A minibinder against Arabidopsis PAP11

The surface that the binder covered had two neighboring parts: a helical patch, where hydrophobic side chains lay among charged ones, and a stretch of strand and loop rich in aromatic residues, leucines and prolines. It belonged to probable plastid-lipid-associated protein 11 (PAP11), a chloroplast protein of Arabidopsis thaliana. Every structure and every effect on binding described here came from computational prediction rather than measurement.

Target sequence: CSIFANPAQRAKRKLLELISEEDRGLRTQKDPKKRDEIVNAIESMTVIGRSSITTDDSLSATWRLLWTTEKEQLFIIEKAGLFGTTAGDVLQVIDVNKRILNNVITFPPDGVFFVRSDIDIASPQRVNFRFNSAVLRGKNWELPLPPFGKGWFENVYMDGEIRVAKDIRGDYLIVDRAPYNWTESFV

Starting design, a 120-residue minibinder: DPEEELKKALEALWRLLRALSLDPESPEAYLELAKLLLRAAKLLARAAVEEDRAGNYEEAKDLYPQAILYLFRATFYLELALEQETDPSRREQLERLIKELSDKVAEYLERAYQLREKLS

The predicted pose of the binder on its target:
């Protein structure tokens, strides 16, 4: 079998092409046909990834948002202009051994919104999470927000480049491995 | 006691958010979340303005961003409620409120930046 054009690579390429012009999901919100196309491509990835373990040490990474349907995250990205900025990279920072997940939205040059969570591995593909705390930080100020929510997500496909997930609310997430590590920046 | 009032508002908000995790797709629930967020925002904004007028710029500088965040999240839930609203009169009322809150966000953000300049 050629390493060019194998079925898994074709399905992955199609998914990445479908999401490439969707502005991380902001365009998709207003296009149900496009959403259905992307969801069908996600189901192809789900079939390819079935029975794999997607919660091992390789899940530990800084993951960068390519596409999502999650409404609050998209609202924050869309409205960054009210704060005189644009949303930069949107991240999930996972460390399986430490049992942590940080959801991060960056607002260059100095802003960040992040949510700290505890996680536990529920199955070969499922991760449970519970929010601990949330912080919005600018250059000269910081605002703690009340933590709320718990749930799970399933990584239905993961490889050395991307991860595809769906969660308890029926939302989807597609991320790639960032070429950098994000840590909570500090003094 | 403004600090105790803020704690009570945050506890009420937290209880409502936990209840909504069981049924989060209700327009009435979105409106209740927005009301709680606006209550917290009003307390923070009043404190910010009072500190600002008193010349306590270090305190005001930190309070305005807090009010801004609660206003911003209120607009999120109001927009979700608007998506589900079909009555034209109620839609217009929601649109006006969202506009007013967005204008307040911009106003307080500008003041927060001015205070940063004063303190630099």
């Amino acid at each position: 079998c050629s390493i060019f054009a194998n079925p898994a690579q074709r399905a992955k390429r199609k998914l990445l092409e479908l999401i490439s012009e969707e502005d991380r999901g902001l365009r998709t919100q207003k296009d149900p046909k496009k959403r259905d196309e992307i969801v069908n491509a996600i189901e192809s990835m789900t079939v390819i990834g079935r029975s794999s373990i997607t919660t091992d040490d390789s899940l530990s990474a800084t993951w960068r948002l390519l596409w999502t349907t999650e409404k609050e995250q998209l609202f924050i990205i869309e409205k960054a202009g009210l704060f005189g900025t644009t949303a930069g990279d949107v991240l999930q920072v996972i460390d399986v051994n430490k049992r942590i997940l940080n959801n991060v939205i960056t607002f260059p040059p100095d802003g960040v919104f992040f949510v700290r969570s505890d996680i536990d591995i529920a199955s070969p593909q499922r991760v449970n999470f519970r929010f601990n705390s949330a912080v919005l930080r600018g250059k000269n100020w910081e605002l703690p927000l009340p933590p709320f929510g718990k749930g799970w997500f399933e990584n239905v496909y993961m490889d050395g480049e991307i991860r595809v997930a769906k969660d308890i609310r029926g939302d989807y997430l597609i991320v790639d491995r960032a070429p950098y590590n994000w840590t909570e920046s500090f003094v | 006691d403004p600090e105790e009032e803020l704690k009570k508002a945050l506890e009420a908000l937290w209880r409502l958010l936990r209840a909504l995790s069981l049924d989060p797709e209700s327009p009435e629930a979105y409106l209740e979340l927005a009301k709680l967020l606006l209550r917290a925002a009003k307390l923070l904004a009043r404190a910010a303005v009072e500190e600002d007028r008193a010349g306590n710029y270090e305190e005001a500088k930190d309070l305005y961003p807090q009010a801004i965040l609660y206003l911003f999240r209120a607009t999120f839930y109001l927009e979700l409620a608007l998506e589900q609203e079909t009555d034209p009169s109620r839609r217009e009322q929601l649109e006006r409120l969202i506009k007013e809150l967005s204008d307040k966000v911009a106003e307080y953000l500008e003041r927060a930046y001015q205070l940063r300049e004063k303190l630099s």

Helix 3 of the binder supplied most of the starting interface. Its F72 and F76 lay against the helical patch, while its P65, Q66 and L69 met the target's strands. Helix 1 reached the loop at target P147 and F148, and helix 4 touched target F83 and N140. Each mutant was compared with its parent, the best design up to that point.

Mutant 1. Y70M and F76W, when placed in the starting design, shifted predicted binding unfavorably. Both positions were on helix 3, where Y70 had only grazed target P146, while F76 had rested against target K71, E72 and F75. The mutant could not be placed reliably on the target, so its contacts were unknown. Tryptophan may have been too bulky for the phenylalanine site, but its effect could not be separated from that of Y70M. Neither mutation was kept.

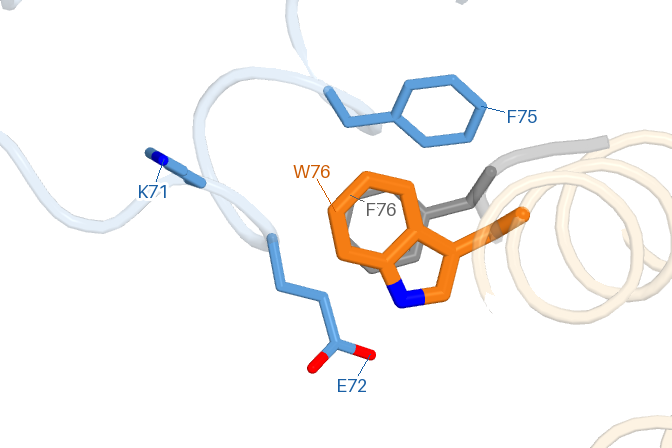
Binder F76W beside target K71, E72 and F75, with the old side chain in gray, the new one in orange and target residues in blue. In every panel, a dashed line is a polar contact in that particular model; the text goes by what most predictions agree on, which may be fewer bonds.

Mutant 2. The likely effect of P65M with V105I was stronger predicted binding. On helix 3, P65 had lain against target W141, whereas methionine lightly touched both W141 and L143. On helix 4, V105 had had no steady partner, and isoleucine just reached target F83. Replacing a proline can steady a helix, and an extra methyl group can extend a hydrophobic surface, so either change could have helped. This mutant became the parent.

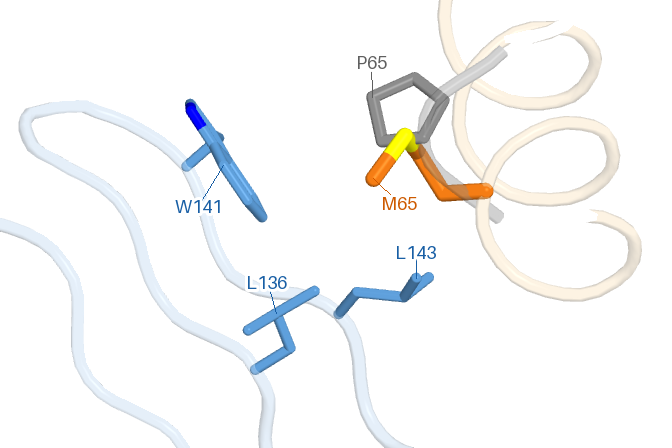
Binder P65M with target L136, W141 and L143.

Mutant 3. When M65P and F72W were modeled together, the complex was destabilized. The restored proline again lay against target W141. Binder F72 had nestled among target F75, I76, K79 and F83, but tryptophan kept only F75 and I76. The binder also shifted: its W14 moved from target P146 and P147 to P144, and its L17 from target F148 to L145 and P147. This suggested that the larger ring fitted poorly, although the proline may have contributed. The parent was retained.

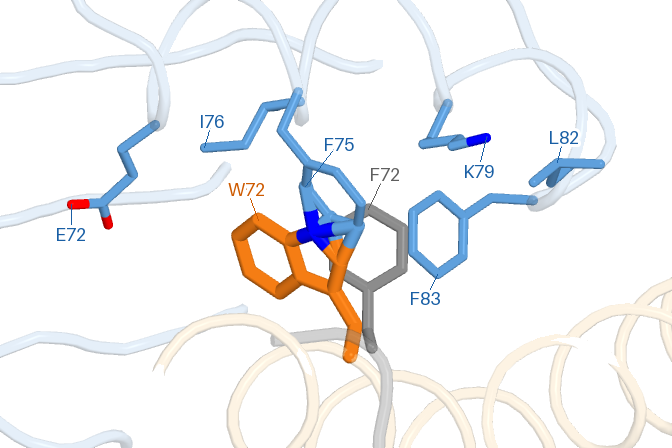
Binder F72W with target E72, F75, I76, K79, L82 and F83.

Mutant 4. Much weaker binding was computed for M65P with F72Y. In the parent, M65 had brushed target W141 and L143 and F72 had sat in the helical patch, but the mutant had no dependable bound arrangement. It differed from mutant 3 only at binder position 72, so tyrosine appeared less acceptable there than tryptophan. One plausible reason was the cost of burying a hydroxyl group without a hydrogen-bond partner. Both mutations were discarded.

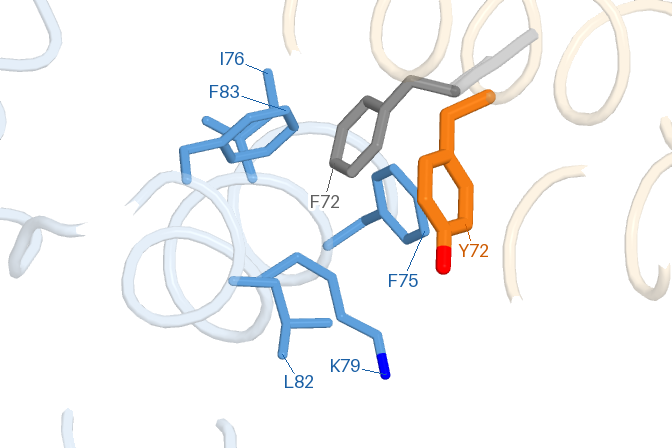
Binder F72Y with target F75, I76, K79, L82 and F83.

Mutant 5. For F76Y with L109Q, the model output was greatly impaired binding. Binder F76 had contacted target K71, E72 and F75, and L109 on helix 4 had covered target F83. The mutant's placement was too uncertain for new contacts to be assigned. Both mutations put polar groups where nonpolar side chains had met the target, so either or both could have been responsible. The parent stayed as it was.

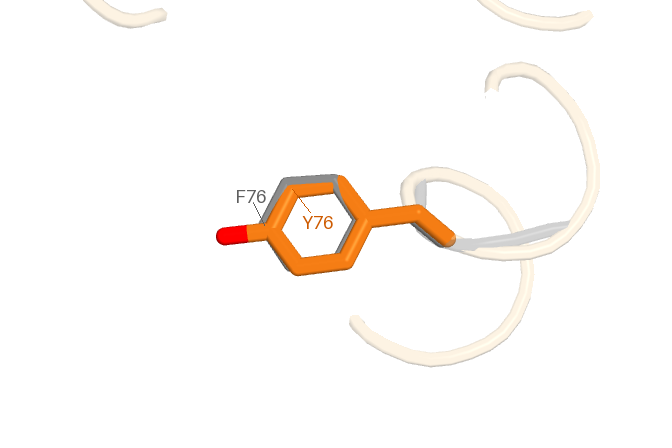
Binder F76Y, with the old binder laid onto the new pose and no target residue near enough to be drawn.

Mutant 6. Carrying K61W and D62L, the binder formed a predicted interaction far stronger than the parent's. Neither charged residue on helix 3 had made a lasting contact with the target. Now W61 lay against target W141, and L62 against target L143. The pair probably helped by extending the helix's hydrophobic face over the strand and shielding more nonpolar surface from water, though their separate contributions were unknown. Both were carried forward.

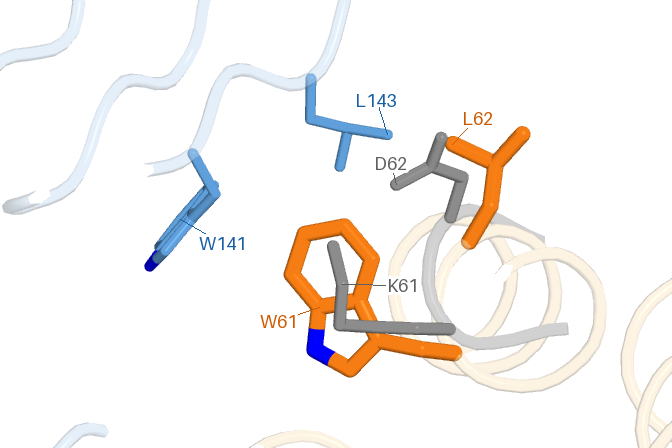
Binder K61W and D62L with target W141 and L143.

Mutant 7. R116S, when placed in the new parent, left predicted binding about where it was. The arginine on helix 4 had only skimmed target W141, and the short serine made no steady contact. Elsewhere, binder S21 met target G149 and binder Y77 met target F148, while binder R18 came near the like-charged target R130. These changes may have been minor or may have offset one another. The mutation was not kept.

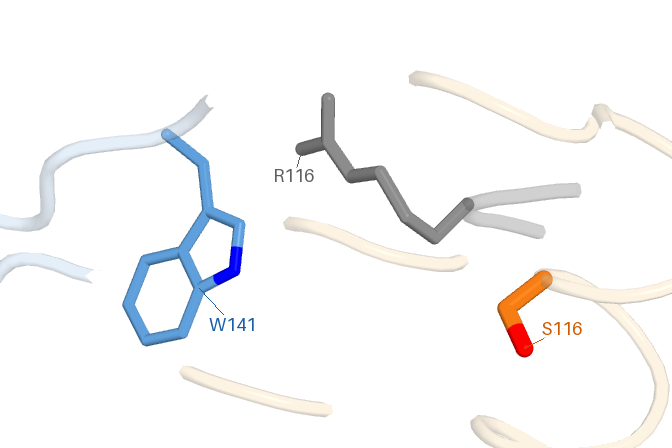
Binder R116S with target W141.

Mutant 8. The expected effect of R116Y was that binding got neither appreciably stronger nor weaker. Where arginine had grazed target W141, tyrosine grazed both N140 and W141, so the ring apparently found little to cover. Binder L20 gained a backbone hydrogen bond to target R169 and binder S21 met target G149, while binder W14 lost its contact with target P147. The parent kept its arginine.

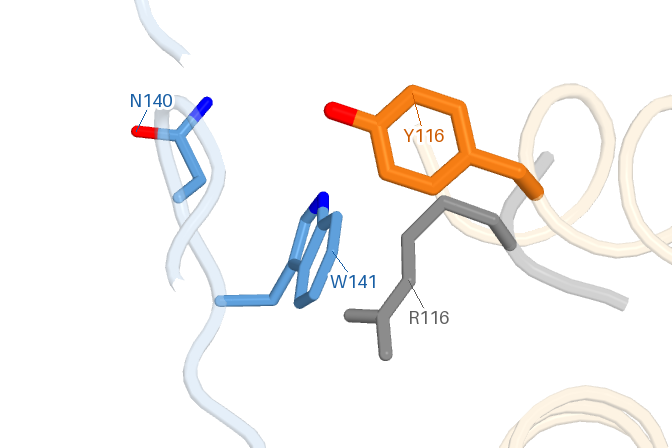
Binder R116Y with target N140 and W141.

Mutant 9. When R116N was modeled, the complex was essentially unaffected. Asparagine, like arginine, made only glancing contact with target W141, and binder L69 picked up target L143. With charged, small polar and aromatic side chains all faring alike, position 116 appeared to contribute little. The parent was unchanged.

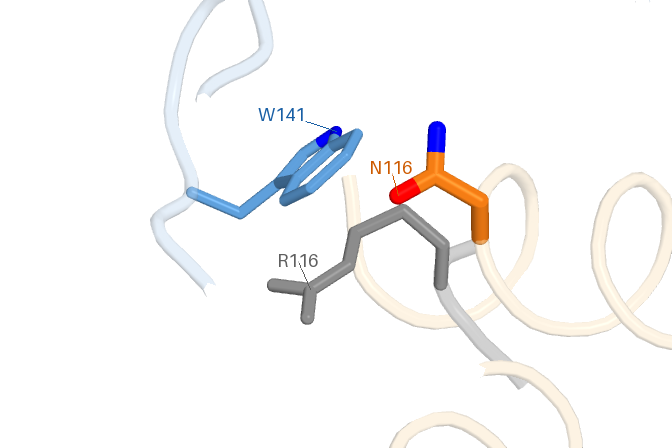
Binder R116N with target W141.

Mutant 10. Tighter binding was computed for W61F. Both rings rested against target W141 from helix 3, so the contacts did not explain the gain. The smaller phenylalanine may simply have fitted more comfortably beside the target's tryptophan. As the only mutation, it could be credited with the improvement, and this mutant became the parent.

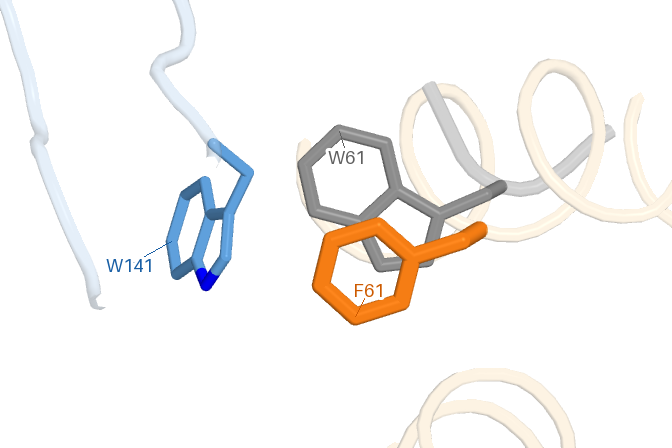
Binder W61F with target W141.

Mutant 11. For A106K, the model output was roughly unaltered binding. Alanine on helix 4 had made no steady contact, whereas lysine lay against target L82, presumably through its hydrocarbon stem. Binder E79 gained a salt bridge to target K79, but binder L17 lost target F148. The new contacts brought no net benefit, and alanine was retained.

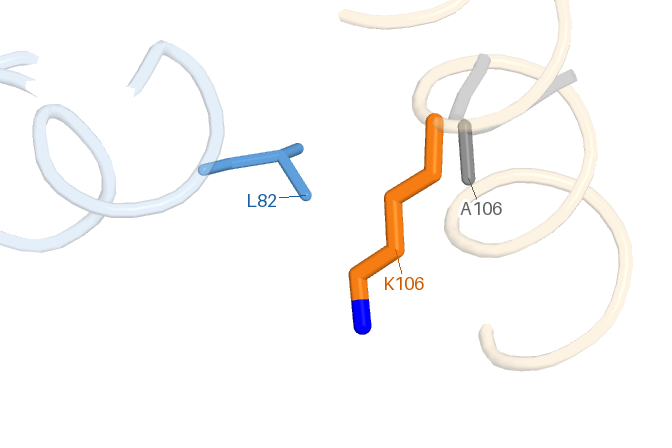
Binder A106K with target L82.

Mutant 12. Carrying A106H, the binder formed a predicted interaction that about matched the parent's. Histidine, like alanine, found no lasting partner on the target, and binder W14 lost its contact with target P146. Position 106 seemed to have room for larger residues without needing them. The mutation was dropped.

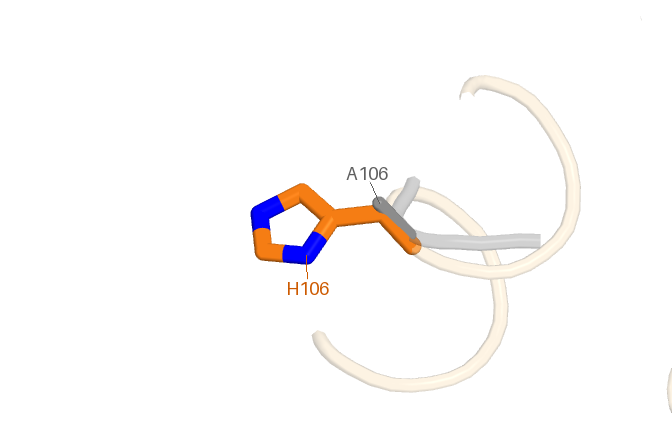
Binder A106H, with no target residue close enough to be drawn.

Mutant 13. W14L and R116M, when placed in the parent, left computed binding much where it was. On helix 1, W14 had lain across target P146 and P147, a common pairing of an aromatic ring with prolines, and leucine only brushed them. Binder R116 had rested on target W141 in this parent, and methionine touched it more lightly. New contacts from binder L69 to target L143 and from binder Y70 to target P146 may have compensated. Neither mutation was adopted.

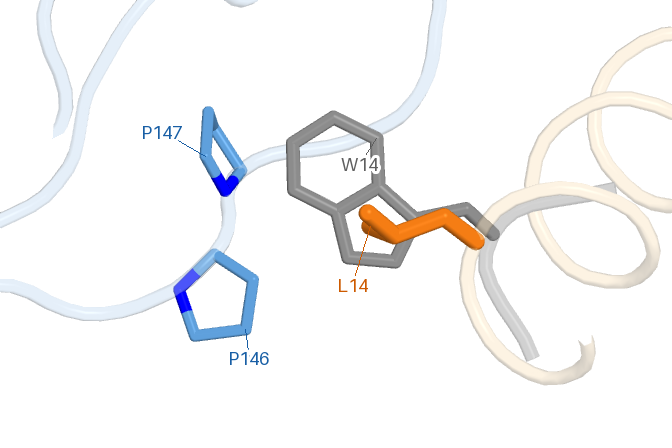
Binder W14L with target P146 and P147.

Mutant 14. The likely effect of L22Y with L62V was that predicted binding became neither clearly stronger nor weaker. On helix 1, L22 had hardly reached target K150, whereas tyrosine lay along it and formed a hydrogen bond. On helix 3, L62 had skimmed target E142 and L143, and valine settled against L143. Binder Y70 and F72 gained contacts with target P146 and L82, respectively, and binder R116 hydrogen-bonded to target N140. The contacts did not explain why so many additions yielded no advantage. The parent was retained.

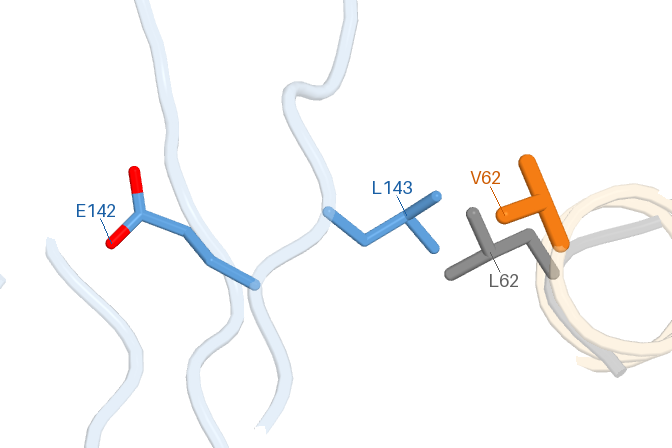
Binder L62V with target E142 and L143.

The best design overall was mutant 10, which differed from the start by K61F, D62L, P65M and V105I. It was predicted to bind far better than the starting design, and its interface was modeled with confidence.

Final sequence: DPEEELKKALEALWRLLRALSLDPESPEAYLELAKLLLRAAKLLARAAVEEDRAGNYEEAFLLYMQAILYLFRATFYLELALEQETDPSRREQLERLIKELSDKIAEYLERAYQLREKLS

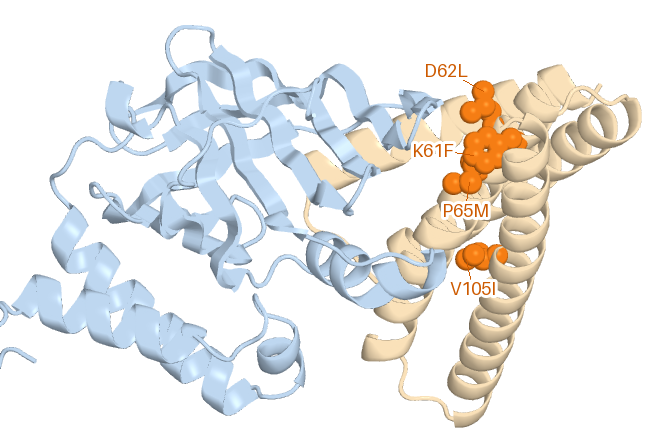
The whole final complex, with the target in pale blue, the binder in pale orange and the side chains that differ from the start as orange spheres.

Against this target, the predictions favored a long hydrophobic face on binder helix 3 that spanned both parts of the site. At the helical patch, they favored phenylalanine at binder position 72, among target F75, I76, K79 and F83, and at position 76, against target K71, E72 and F75. Binder I68, I105 and L109 added aliphatic cover for target L82 and F83. Complementary charges accompanied this packing in the best design, with binder R73 pairing with target E72 and binder E83 with target K71.

Over the strands, the predictions favored nonpolar residues in place of the charged pair at binder positions 61 and 62. Phenylalanine did better than tryptophan at 61, facing target W141, while designs with leucine or valine at 62 fared alike. Binder M65 also lay against target W141, and binder L69 against target L136 and L145. Binder positions 106 and 116 tolerated varied side chains without gain, as did positions 14 and 22 for the one substitution tried at each.

The predictions disfavored designs with tryptophan or tyrosine at binder position 72 or 76. Each of those also carried M65P, Y70M or L109Q, so the blame could not be assigned cleanly. The cautious reading was to keep both phenylalanines and avoid adding bulk or polar groups to that hydrophobic core, or proline at position 65.